# Fitting a nanobody to a helical face of TrfB

How can a binder cover an exposed greasy patch while also satisfying the polar groups around it? This site on the TrfB transcriptional repressor domain-containing protein of Pseudomonas aeruginosa poses that problem. Its helices present phenylalanine, leucine and valine among charged side chains, and a nearby chain end offers backbone groups for hydrogen bonding.

Target sequence: MTEEQFSALAELMRLRGGPGQDAARLVLVNGLKPTEAARQTGITPQAVNKTLSSCRRGIELAKRVFT

Starting nanobody: QVQLQESGGGLVEAGGSLRLSCLGSGLTFSSLAMGWFRQAPGKEREFVASISSSGSRTNYADSVKGRFTISRDNAKNTVYLQMSSLKPEDTAVYYCAGARGGLPYVWGQGTQVTVSS

Every structure here, and every effect on binding, is computed rather than measured. Numbering runs sequentially along each chain, without an antibody scheme.

At the start, the binder's Phe37, Ser50, Ala99 and Pro104 gather around target Phe66. Its CDR3 loop reaches target Gln5 and Lys63, and its framework Arg45 forms a salt bridge with target Glu11. Each step applies one or more replacements to the template, the best design so far.

## Step 1: A99V

What is the predicted binding verdict on A99V?

Result: Strongly unfavorable. In the template, CDR3 Ala99 rests its methyl group against target Phe66. With valine there, no reliable complex emerges. The likely reason is that a branched side chain needs more room than the ring leaves.

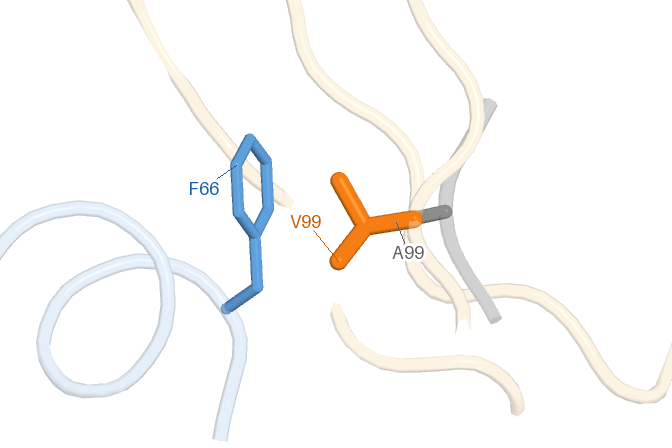
A99V beside target Phe66, with the old side chain gray, the new one orange and target residues blue. Throughout, dashed lines are the polar contacts of just the one model drawn; the text follows the consensus of the predictions, so the two can differ.

## Step 2: L103I

Would L103I be a gain or a loss for predicted binding?

Result: A large loss. CDR3 Leu103 lies against target Met1, Gln5, Ile59 and Lys63, whereas isoleucine keeps only Gln5 and Lys63. The two side chains are the same size, but isoleucine branches nearer the backbone, which probably fits this surface less well.

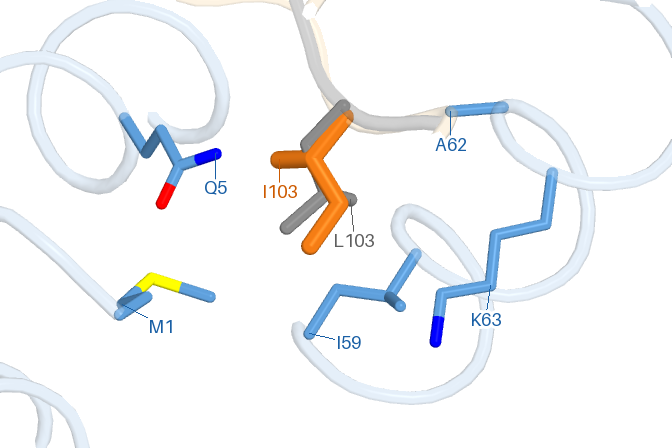
L103I with target Met1, Gln5, Ile59, Ala62 and Lys63.

## Step 3: G101N + L103I

Hypothetically, would G101N + L103I make this binder worse or better?

Result: Worse, by prediction. The backbone of CDR3 Gly101 hydrogen-bonds to target Lys63, which asparagine only grazes. Ile103 misses target Met1 but retains Ile59. Binder Arg100 loses its backbone hydrogen bond to target Gln5, while binder Pro104 gains target Ala62. The setback is smaller than with L103I alone, so the asparagine may help the loop accommodate isoleucine.

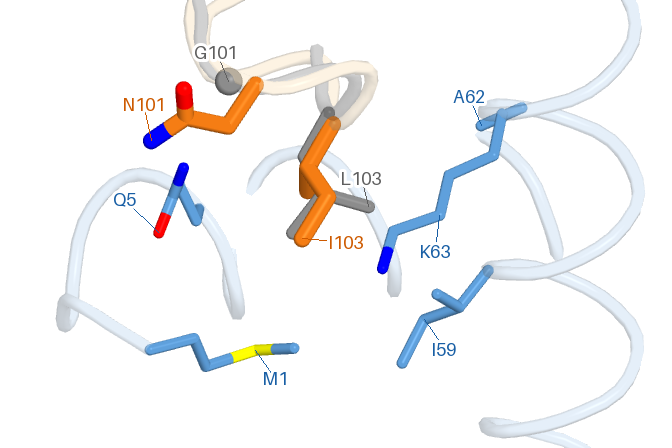
G101N + L103I with target Met1, Gln5, Ile59, Ala62 and Lys63.

## Step 4: R57S + P104I

Would you keep the R57S + P104I variant or drop it?

Result: Keep it; predicted binding improves, and it becomes the template. In CDR2, Arg57 gives up a hydrogen bond to the backbone of target Thr67, and serine makes no lasting contact. In CDR3, Pro104 lies against target Phe66, while isoleucine also reaches Ala8 and Ala62. Wider nonpolar coverage is a plausible explanation, but this step cannot divide the credit.

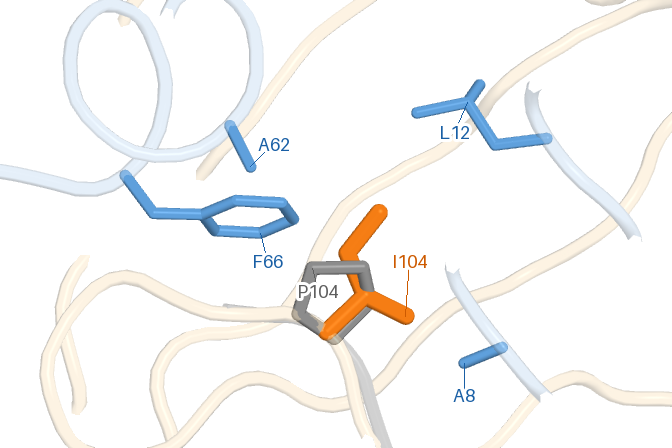
P104I with target Ala8, Leu12, Ala62 and Phe66.

## Step 5: Y105V

What does the prediction say about Y105V?

Result: Favorable, with stronger binding expected, so Val105 joins the template. CDR3 Tyr105 leans on target Glu4 and Gln5, and valine touches only Gln5. Binder Ile104 also slips away from target Ala62. These losses do not explain the gain, though a compact side chain may suit this polar edge better than a large ring.

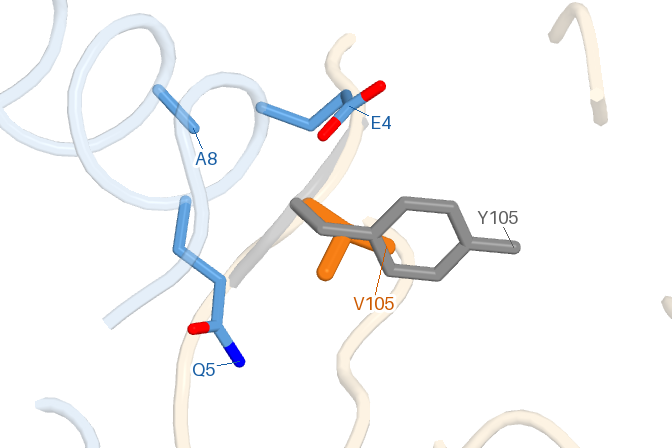
Y105V with target Glu4, Gln5 and Ala8.

## Step 6: G35M + V106W

Is G35M + V106W expected to be a gain or a loss?

Result: A large loss. In the template, CDR1 Gly35 just brushes target Phe66, and CDR3 Val106 does the same to target Ala8. Once both are enlarged, the binder has no dependable placement. A light contact need not mean spare room, and either replacement could be causing crowding.

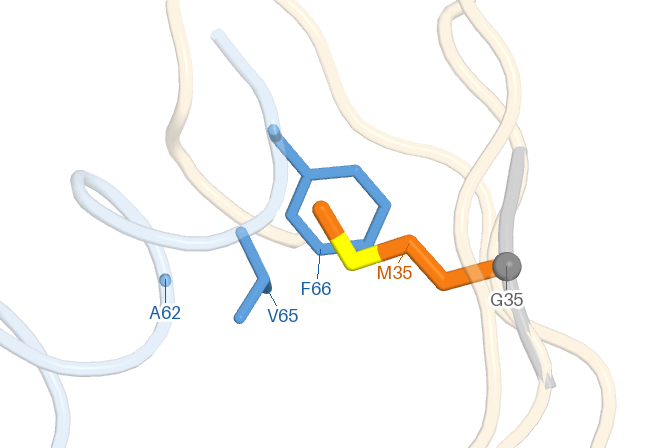
G35M near target Ala62, Val65 and Phe66, overlaid on the template's pose.

## Step 7: G102L + I104L

Would G102L + I104L make modelled binding worse or better?

Result: Much worse, with no convincing bound arrangement. In the template's CDR3, Gly102 makes a backbone-to-backbone hydrogen bond with target Lys63, and Ile104 covers target Ala8 and Phe66. Leucine could restrict a turn that relies on glycine's flexibility, or fit poorly at 104. The pair leaves both possibilities open.

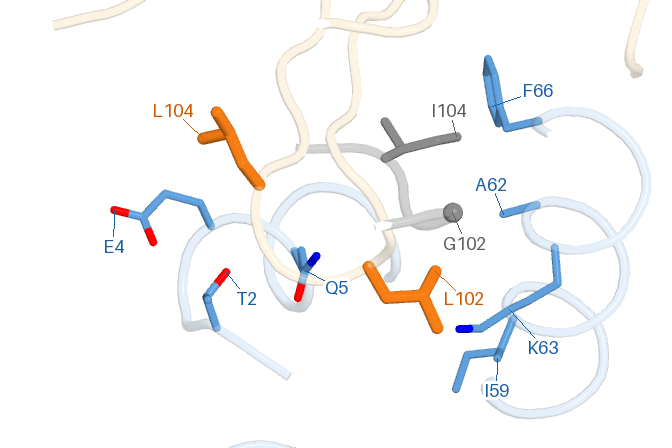
G102L + I104L near target Gln5, Ile59, Ala62, Lys63 and Phe66, overlaid on the template's pose.

## Step 8: A33P

Should the A33P variant be kept or dropped?

Result: Either way; predicted binding hardly shifts, and the template stays. CDR1 Ala33 sits against target Phe66, which proline only skims. Meanwhile, framework Phe47 picks up target Leu61. The changes may cancel, or both contacts may be minor.

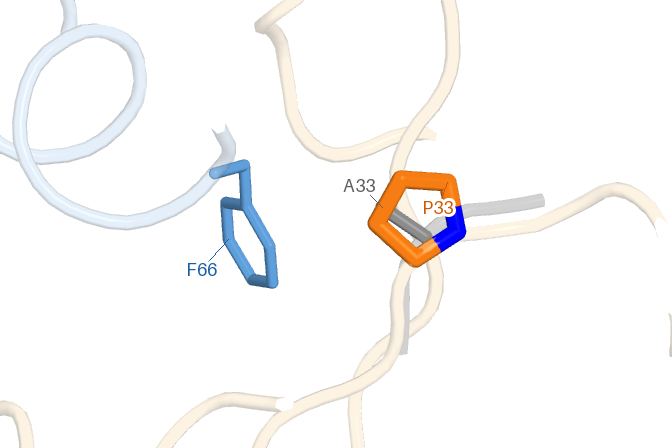
A33P beside target Phe66.

## Step 9: I104P

What is the computed verdict on I104P?

Result: Strongly unfavorable. Restoring proline to this CDR3 position preserves the contact with target Ala8 but loses Phe66, and binder Ala33 loses that ring too. This step isolates position 104. In the present template isoleucine matters greatly, probably because it spans both target helices, which suggests it also contributes to the gain in step 4.

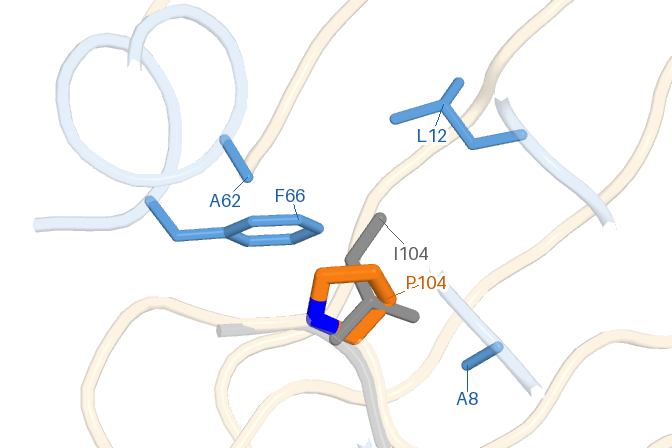
I104P with target Ala8, Leu12, Ala62 and Phe66.

## Step 10: L103I

On the current template, would L103I be a gain or a loss?

Result: A predicted loss. Of leucine's partners on the target, Met1, Gln5, Ile59 and Lys63, isoleucine retains only Gln5. Binder Arg100 and Val105 both let go of Gln5, although binder Ile104 regains target Ala62. The altered branching appears to unsettle neighboring parts of CDR3.

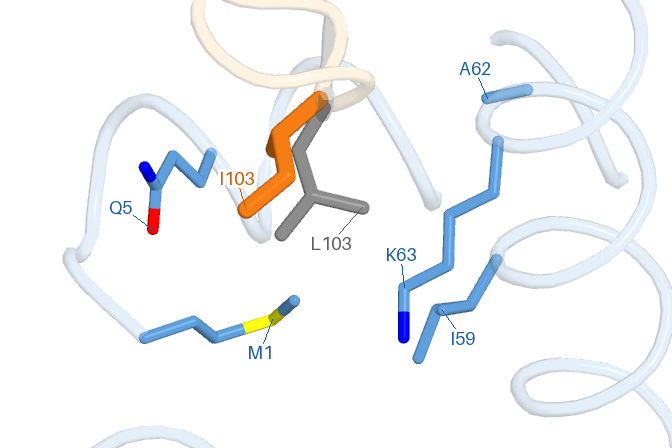
L103I with target Met1, Gln5, Ile59, Ala62 and Lys63.

## Step 11: S50L + I104H

Hypothetically, would S50L + I104H leave the binder worse or better?

Result: Far worse in the prediction, which finds no trustworthy complex. CDR2 Ser50 hydrogen-bonds to the backbone of target Val65 and touches Phe66. Leucine adds bulk and has no hydroxyl, while histidine brings a polar ring to Ile104's greasy seat on target Ala8 and Phe66. Either could be responsible.

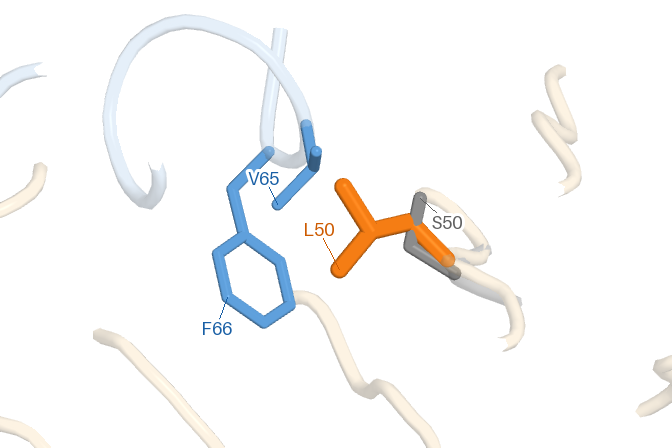
S50L near target Val65 and Phe66, overlaid on the template's pose.

## Step 12: S50A + I104G

Would you keep S50A + I104G or drop it?

Result: Drop it; predicted binding suffers badly, and the binder finds no clear resting place. Alanine removes the Ser50 hydroxyl that bonds to target Val65, and glycine removes the side chain covering target Ala8 and Phe66. Because position 104 changes again, the serine's own importance remains unsettled.

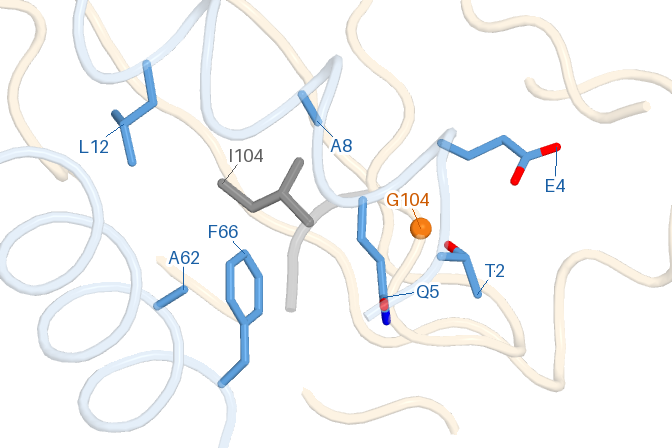
I104G near target Ala8, Leu12, Ala62 and Phe66, overlaid on the template's pose.

## Step 13: M34H

What is the binding verdict on M34H?

Result: Indifferent, with no real change predicted, so the template stands. Methionine and histidine at this CDR1 position both make only glancing contact with target Phe66, and binder Ala33 loses its contact with the ring. Position 34 usually points into a nanobody's core, which may explain its small role at the interface.

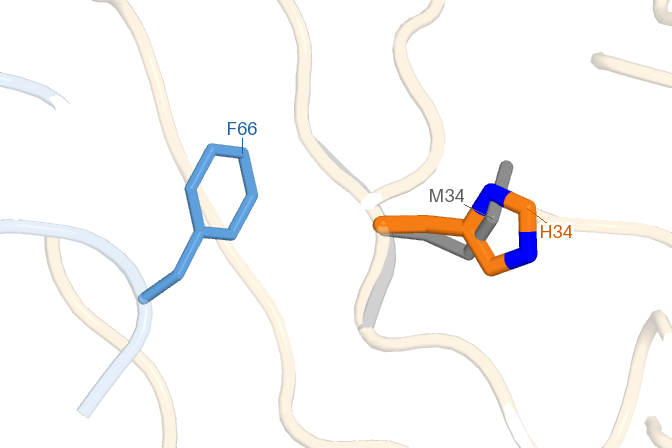
M34H beside target Phe66.

## Step 14: A99V

With CDR3 now altered, would A99V be a gain or a loss?

Result: A large predicted loss, again without a reliable complex. Binder Ala99 still abuts target Phe66, and the replacements at 104 and 105 apparently open no room for valine.

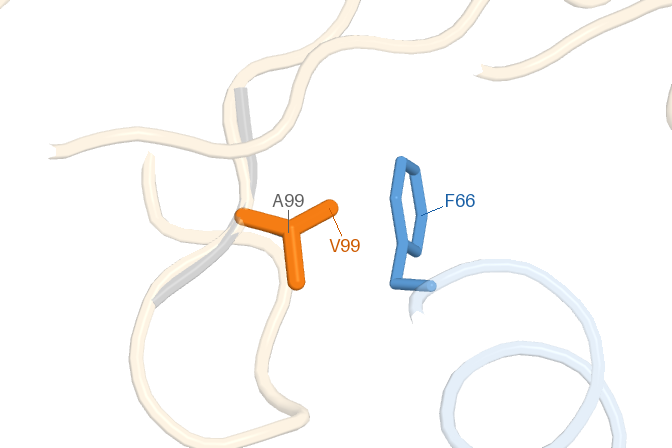
A99V beside target Phe66, overlaid on the template's pose.

## Step 15: N59K

Would N59K make predicted binding worse or better?

Result: Better, and Lys59 enters the template. CDR2 Asn59 hydrogen-bonds to the backbone of target Val65. Lysine instead lies along Val65 and bonds to the backbones of target Arg64 and Thr67. Carbonyls at a helix's C-terminal end lack their usual partners, so a long side chain with a positive tip plausibly suits this spot.

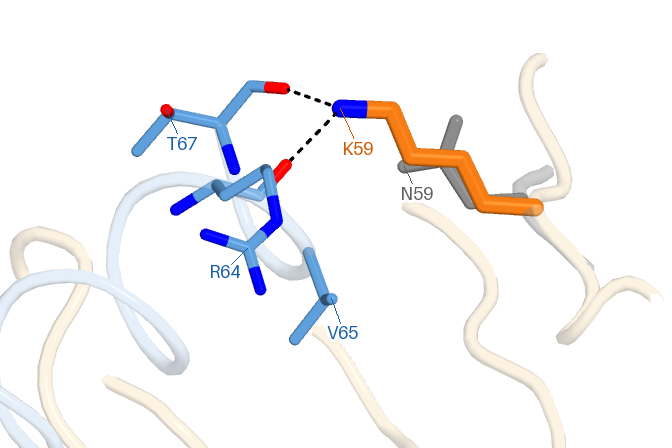
N59K with target Arg64, Val65 and Thr67.

## Step 16: I104H

Would you keep the I104H variant or drop it?

Result: Drop it; predicted binding falls sharply. Ile104's contacts with target Ala8 and Phe66 give way to an uncertain placement of the whole binder. A flat, polar ring probably fits this nonpolar space poorly. This replacement alone could account for step 11.

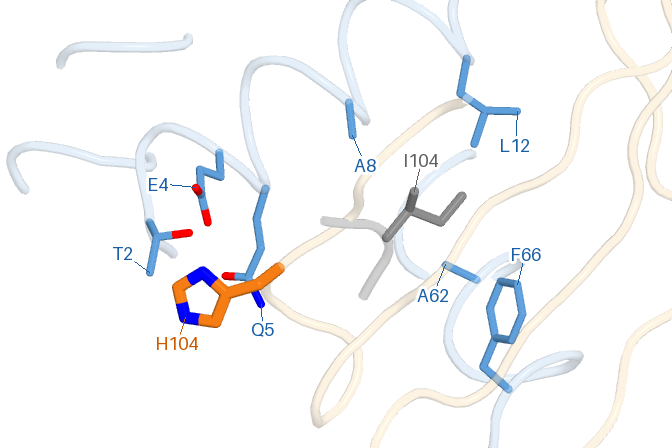
I104H near target Ala8, Leu12, Ala62 and Phe66, overlaid on the template's pose.

## What this target wants

The best design carries R57S + N59K + P104I + Y105V. It is predicted to bind far better than the start, with a confidently modelled interface.

Final nanobody: QVQLQESGGGLVEAGGSLRLSCLGSGLTFSSLAMGWFRQAPGKEREFVASISSSGSSTKYADSVKGRFTISRDNAKNTVYLQMSSLKPEDTAVYYCAGARGGLIVVWGQGTQVTVSS

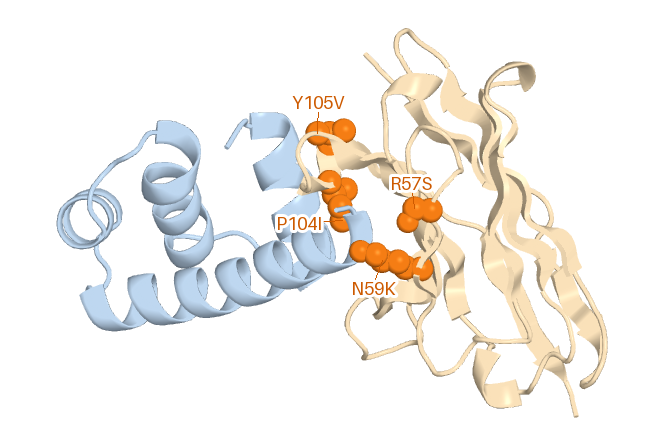
The final complex, with the target pale blue, the binder pale orange and side chains that differ from the start as orange spheres.

The predictions favor a close nonpolar fit around target Phe66, with a small alanine at binder position 99 and isoleucine at 104 reaching across to target Ala8. They favor leucine at 103 against target Met1, Gln5, Ile59 and Lys63, a compact valine at 105, and lysine at 59 to meet the backbone at the target's C-terminal end.

The framework supplies contacts that no step tests. Its Phe37, Phe47 and Trp107 cover the target's nonpolar patch, while its Glu44 and Arg45 pair with target Arg57 and Glu11, respectively. Binder Ser50 and the backbones of Arg100 and Gly102 add hydrogen bonds.

The predictions argue against valine at binder position 99, isoleucine at 103, and proline or histidine at 104. Added bulk at 35, 50, 102 and 106 fares badly too, but only in pairs, so that warning is weaker. Above all, they favor matching side-chain shape to the surface, since even moving a methyl group can be costly.